Designing a minibinder against a Saccharibacillus thioredoxin family protein

How can a small helical protein cover an oily patch without stranding the charged and polar groups beside it? That is the problem posed by this site on a thioredoxin family protein from Saccharibacillus, a mostly helical surface where valine and methionine lie among arginine, glutamate and glutamine. All structures and binding effects described here are computed, and none is an experimental measurement.

Target sequence, possibly one domain of the protein: MRPPQHVRNSVRGQAGTCHLASRFHAGRRPQTRRGGAIAVVRESTERELLGWIEAGERRIIVFGHTPFCGTCRVARRMLEVVEQMNPEIDIYALDLNFAPEFIQKYRVRSTPSLSVFEPGTRGEPRTAYAMQSVPYLLDFIG

Starting binder, 80 residues: SDDDDDDDERKQRAIRKLIRAFADVFEEEKDDMSRDERREFRDLFMRNLSAFAGMSFEEFQRRAPGELREAFRKFMDKIA

Each step makes one mutation in the binder's parent sequence, meaning the best design up to that point, and is judged against it.

Step 1. Leu18, in the binder's first helix, rests against the target's Met85 and Val134. What does Leu18Gln do? Result: It is predicted to impair binding severely. Glutamine keeps the Met85 contact but loses Val134, which the binder's Phe22 now touches. A polar amide is probably a poor cover for these nonpolar side chains.

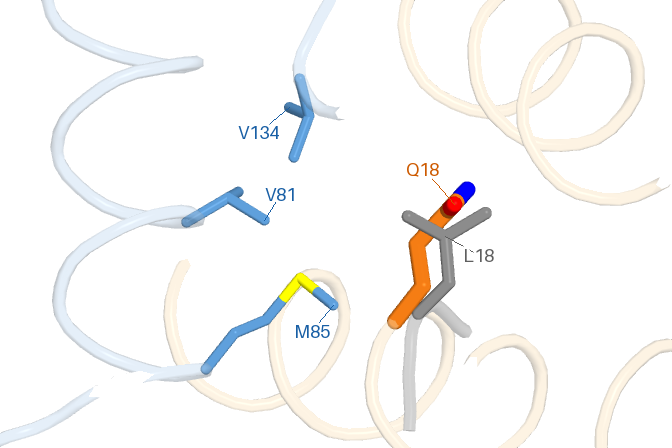
Leu18Gln near target Val81, Met85 and Val134, with the old side chain gray, the new one orange and target residues blue. Throughout, dashed lines are the polar contacts of just the one model drawn; a bond that most other predictions lack is treated as absent in the text.

Step 2. How does Leu18Thr fare, with a shorter, branched side chain replacing the leucine that meets target Met85 and Val134? Result: Predicted binding is greatly impaired. Threonine makes no lasting contact with the target, and the binder's Ala21 loses touch with target Val81. Threonine seems too short and too polar to fill the space.

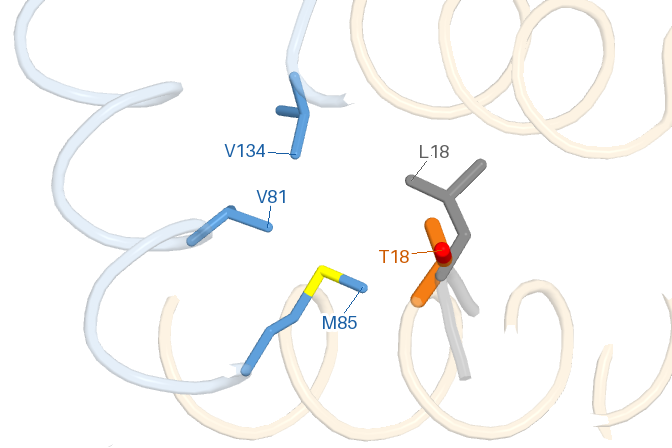
Leu18Thr with target Val81, Met85 and Val134.

Step 3. Lys17, in the first helix, lies against the target's Met85 and hydrogen-bonds to its backbone. What follows from Lys17Ile? Result: The mutation is predicted to impair binding. Isoleucine still touches Met85, but its side chain cannot donate a hydrogen bond, and that loss is the likely cost.

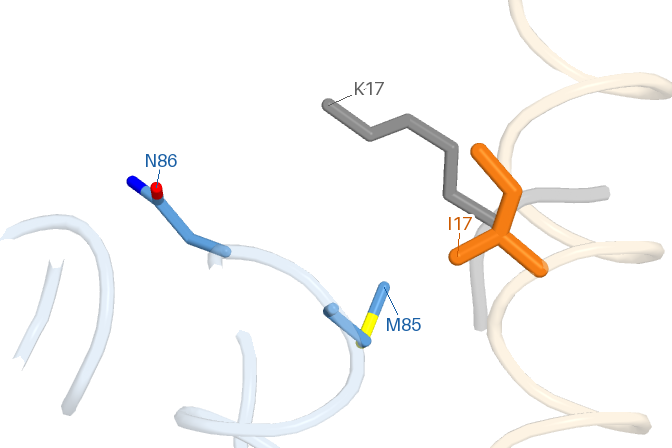
Lys17Ile beside target Met85 and Asn86.

Step 4. Glu29, in the first helix, leans on the target's Arg77 and forms a salt bridge with it, while sitting near the like-charged Glu80. What is the effect of Glu29Gln? Result: Predicted binding is about the same, and the parent sequence stays. Glutamine gives up Arg77 and hydrogen-bonds to Glu80. Losing an attraction may be offset by turning a repulsion into a hydrogen bond.

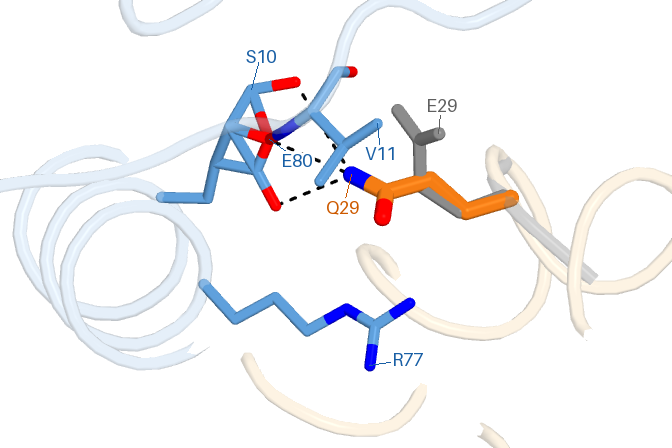
Glu29Gln with target Arg77 and Glu80, the parent binder overlaid on the variant's pose.

Step 5. Leu44, in the binder's second helix, contacts the target's Val74 and Met78. How does Leu44Phe compare? Result: A large impairment of binding is predicted. The ring touches the same residues, but the binder's Lys17 loses its hydrogen bond to target Met85, and its Glu40 leaves target Val74. The extra bulk may disturb how the binder sits, even though the new residue is suitably nonpolar.

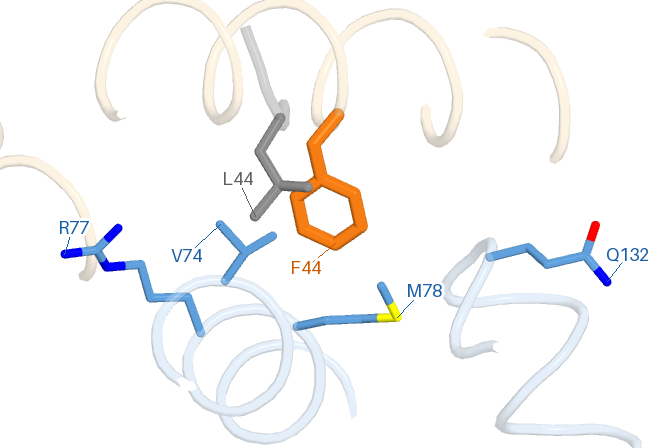
Leu44Phe among target Val74, Arg77, Met78 and Gln132.

Step 6. Phe22, in the first helix, sits against the target's Val81. What happens with Phe22Leu? Result: It is predicted to impair binding sharply. No reliable bound arrangement emerges, so there are no new contacts to read. Nonpolar character alone seems insufficient, and the ring's size or flat shape may matter.

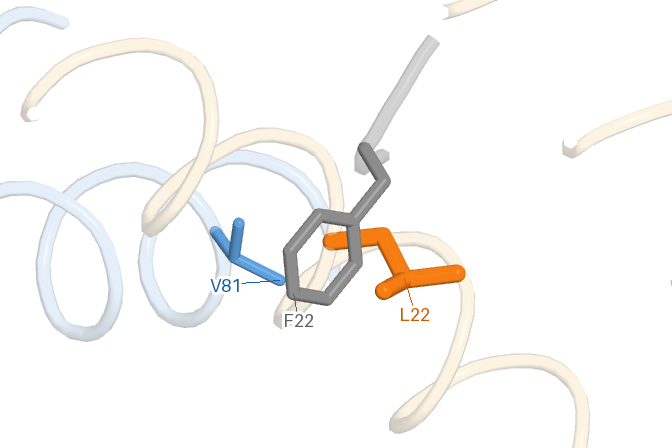
Phe22Leu overlaid on the parent's pose, with target Val81.

Step 7. Glu40, in the second helix, touches the target's Val74. What does Glu40Tyr bring? Result: Predicted binding is badly impaired, and the binder's placement becomes uncertain. A rigid ring may not fit here, or the negative charge may be useful near target Arg73, but no contacts are available to settle the question.

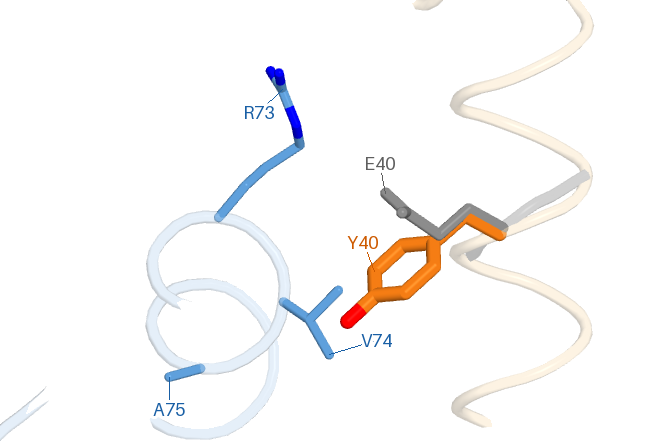
Glu40Tyr overlaid on the parent's pose, with target Arg73, Val74 and Ala75.

Step 8. Ala21, in the first helix, nestles against the target's Val81 and Gln84. How does Ala21Gly turn out? Result: Removing the methyl group is predicted to impair binding greatly. The binder shifts, and glycine only grazes target Arg77. The binder's Lys17 also loses its hydrogen bond to target Met85, and its Glu40 loses target Val74. Glycine probably both leaves a gap and loosens the helix.

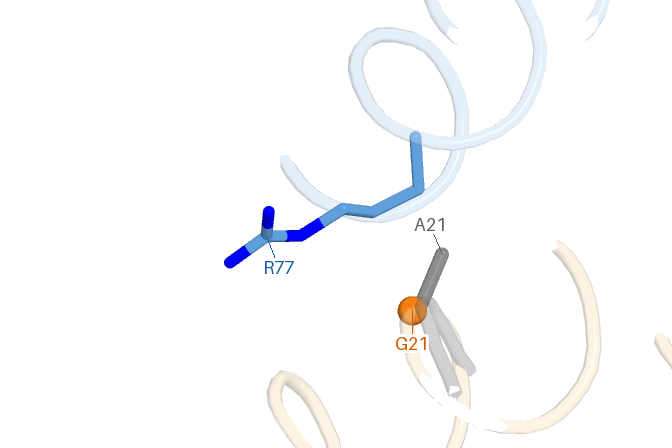
Ala21Gly with target Arg77, the parent binder overlaid on the variant's pose.

Step 9. What if Phe22Arg replaces the ring that touches target Val81 with a long, charged side chain? Result: Binding is predicted to be severely impaired, and the complex takes no dependable shape. Besides removing the ring, the mutation would put a positive charge by a nonpolar residue and near target Arg77, which may add to the cost.

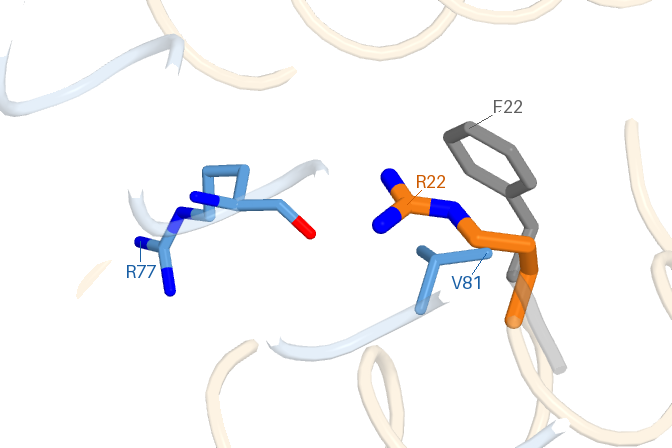
Phe22Arg overlaid on the parent's pose, with target Arg77 and Val81.

Step 10. Asp36, in the second helix, has no persistent contact with the target. What comes of Asp36Glu? Result: Predicted binding is essentially unchanged, and the mutation is not kept. Glutamate also stays clear of the target, so the longer side chain with the same charge probably has little to affect.

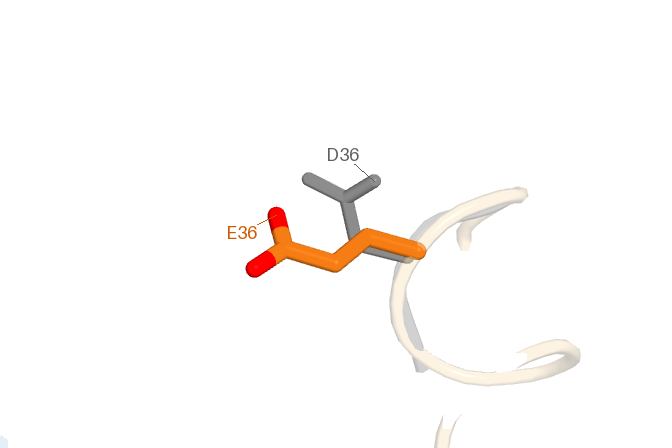
Asp36Glu, the parent binder overlaid on the variant's pose, with no target residue close enough to draw.

Step 11. Asn48, in the second helix, touches the target's Ser133 and Val134 and hydrogen-bonds to the Val134 backbone. What does Asn48Gln do? Result: It is predicted to improve binding and joins the parent sequence. Glutamine keeps the same contacts, while the binder's Leu44 gains one with target Arg77. The extra methylene may let the amide reach the backbone more comfortably, though the contacts alone do not establish this.

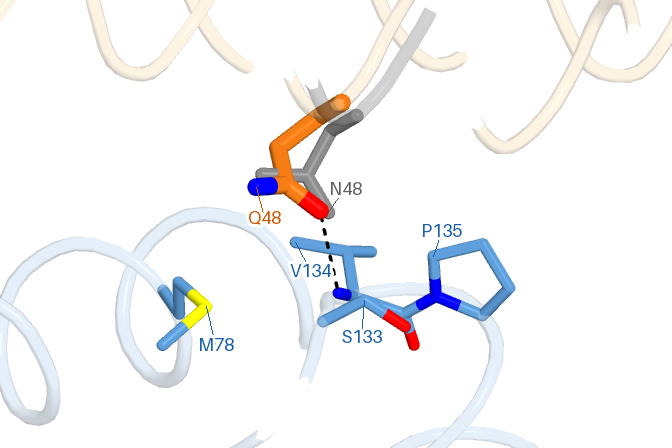
Asn48Gln with target Met78, Ser133, Val134 and Pro135.

Step 12. In this new parent sequence, how does Phe22Val affect the position that meets target Val81? Result: The prediction is a large impairment of binding, with no trustworthy placement of the binder. Valine is smaller still than leucine and presumably leaves much of the ring's space empty.

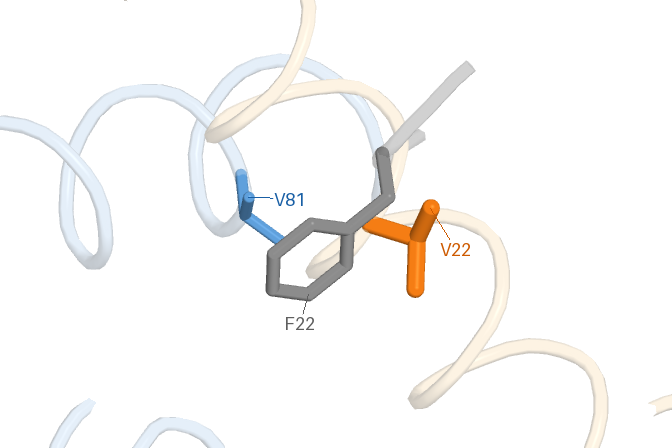
Phe22Val overlaid on the parent's pose, with target Val81.

Step 13. Val25, in the first helix, lies against the target's Glu80 and Val81. What is the effect of Val25Ile? Result: Binding is predicted to improve, and the mutation is carried forward alongside Asn48Gln. Isoleucine touches Val81 and Gln84 and leaves Glu80, while the binder's Ala21 gives up its Val81 contact. The added carbon probably covers this face of the target helix more fully.

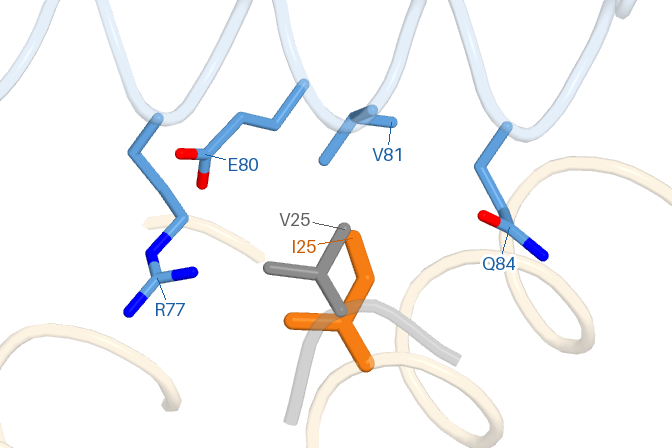
Val25Ile with target Arg77, Glu80, Val81 and Gln84.

Step 14. How does Phe22Trp fare, enlarging the ring that rests on target Val81? Result: It is predicted to impair binding. Tryptophan keeps Val81 and reaches target Arg77, and the binder's Leu44 picks up target Val74, so the contacts do not explain the decline. Unlike the other replacements here, it retains a defined pose, suggesting that an aromatic ring matters and that phenylalanine is the better size.

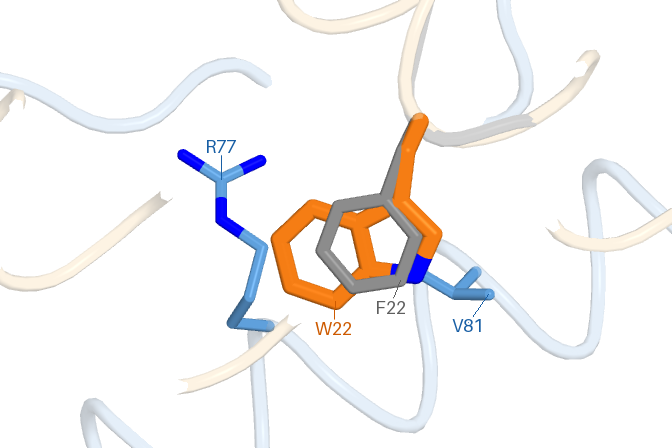
Phe22Trp with target Arg77 and Val81, the parent binder overlaid on the variant's pose.

Step 15. Glu67, in the binder's fourth helix, makes no regular contact with the target. What follows from Glu67Asp? Result: No appreciable change in binding is predicted, and the parent sequence stands. Aspartate likewise lies away from the interface, where shortening an acidic side chain appears to matter little.

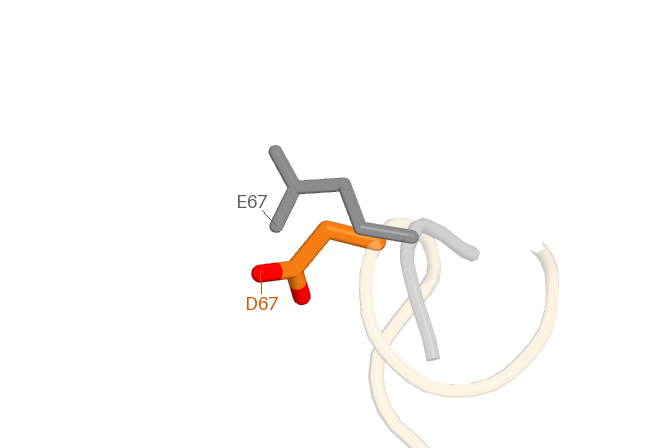
Glu67Asp, with no target residue close enough to draw.

Step 16. Glu29 still forms a salt bridge with the target's Arg77 and lies near its Glu80. What happens when Glu29Arg reverses the charge? Result: Predicted binding stays about level, so glutamate is retained. Arginine forms a salt bridge with Glu80 and hydrogen-bonds to the backbone of target Ala39, but now has the like-charged Arg77 nearby. Either charge apparently meets both a partner and a repulsion.

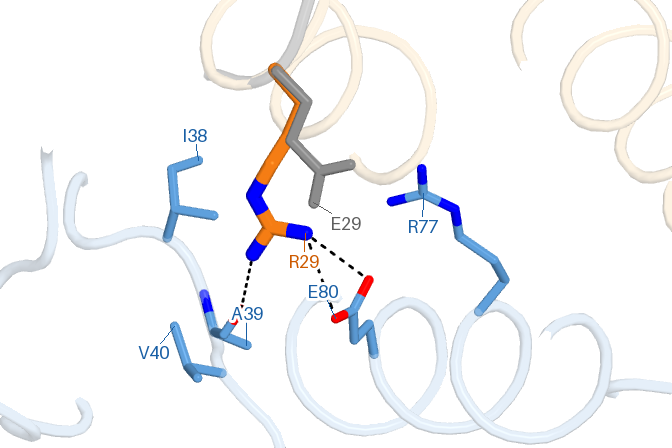
Glu29Arg with target Ala39, Arg77 and Glu80, the parent binder overlaid on the variant's pose.

Step 17. Glu37, in the second helix, forms a salt bridge with target Arg73 in the starting design but has no stable target contact in the current parent sequence. What does Glu37Asp do? Result: Binding is predicted to be much the same, and the mutation is left out. Aspartate makes no lasting contact either, so there is probably little to gain or lose.

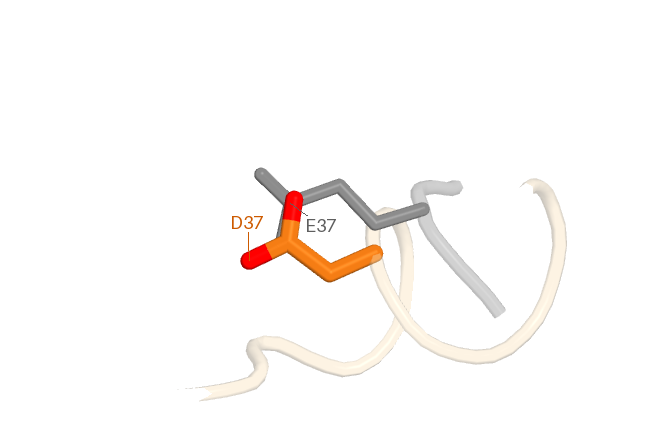
Glu37Asp, with no target residue close enough to draw.

Step 18. Leu18 now touches only Met85 on the target. How does Leu18Met compare? Result: It leaves predicted binding about unchanged, and leucine stays. Methionine keeps the Met85 contact. Taken with the glutamine and threonine results, this suggests that the position needs a fairly large nonpolar side chain, with some freedom in shape.

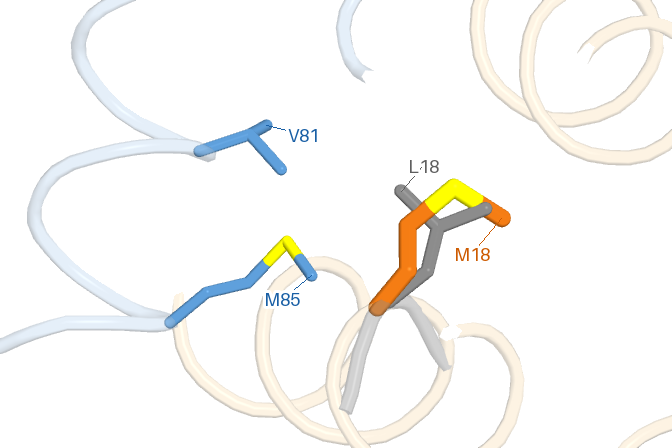
Leu18Met with target Val81 and Met85, the parent binder overlaid on the variant's pose.

Step 19. Gln48 touches the target's Ser133 and Val134 and hydrogen-bonds to the Val134 backbone. What is the outcome of Gln48Tyr? Result: It is predicted to impair binding heavily, and no convincing bound pose is found. A bulky, rigid ring probably cannot fit where a slender amide reaches the backbone.

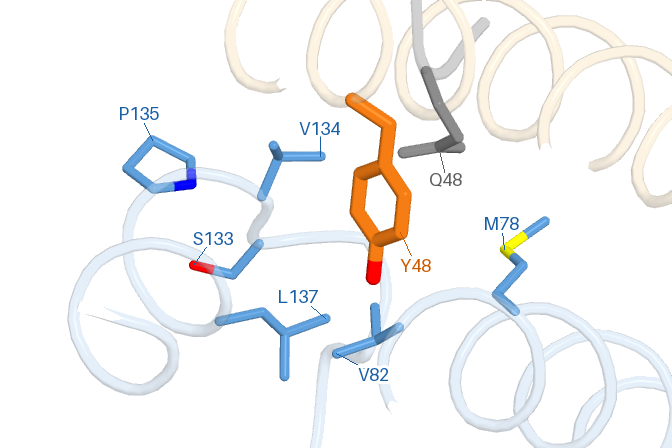
Gln48Tyr with target Met78, Ser133, Val134 and Pro135.

The best design overall is Val25Ile/Asn48Gln. It is predicted to bind better than the starting design, and its interface is modelled with confidence.

Final binder: SDDDDDDDERKQRAIRKLIRAFADIFEEEKDDMSRDERREFRDLFMRQLSAFAGMSFEEFQRRAPGELREAFRKFMDKIA

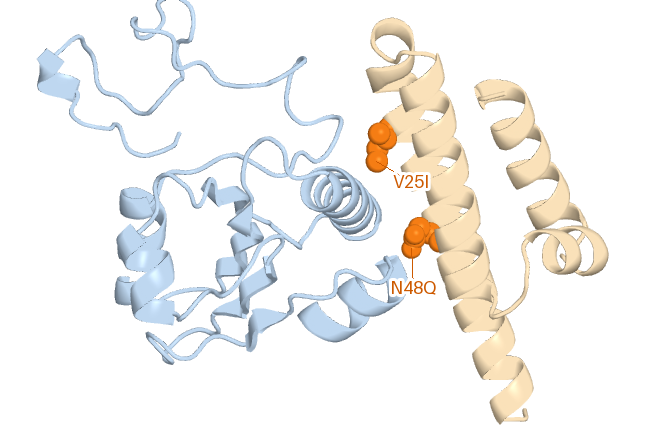
The whole final complex, with the target pale blue, the binder pale orange and the side chains that differ from the start as orange spheres.

What does this target want from a binder? The predictions favor closely fitted nonpolar side chains from the binder's first two helices. These are leucine or methionine at 18 against target Met85, alanine at 21 against Gln84, phenylalanine at 22 against Val81, isoleucine at 25 against Val81 and Gln84, and leucine at 44 against Arg77 and Met78. The binder's Phe41, Ala51 and Phe52 also line the interface, with Phe52 meeting target Met85, Val134, Pro135 and Leu138, but these positions are untested.

The predictions also favor hydrogen bonds to the target's backbone, from binder Lys17 to Met85 and from binder Gln48 to Val134. Glutamate is worth keeping at 40, where it pairs with target Arg73 in the final design. Position 29 accepts glutamate, glutamine or arginine, and exchanging one acid for the other at 36, 37 or 67 makes little difference. The computed results argue against polar residues at 18, isoleucine at 17, glycine at 21, any of the tested replacements at 22, and aromatic rings at 40, 44 or 48.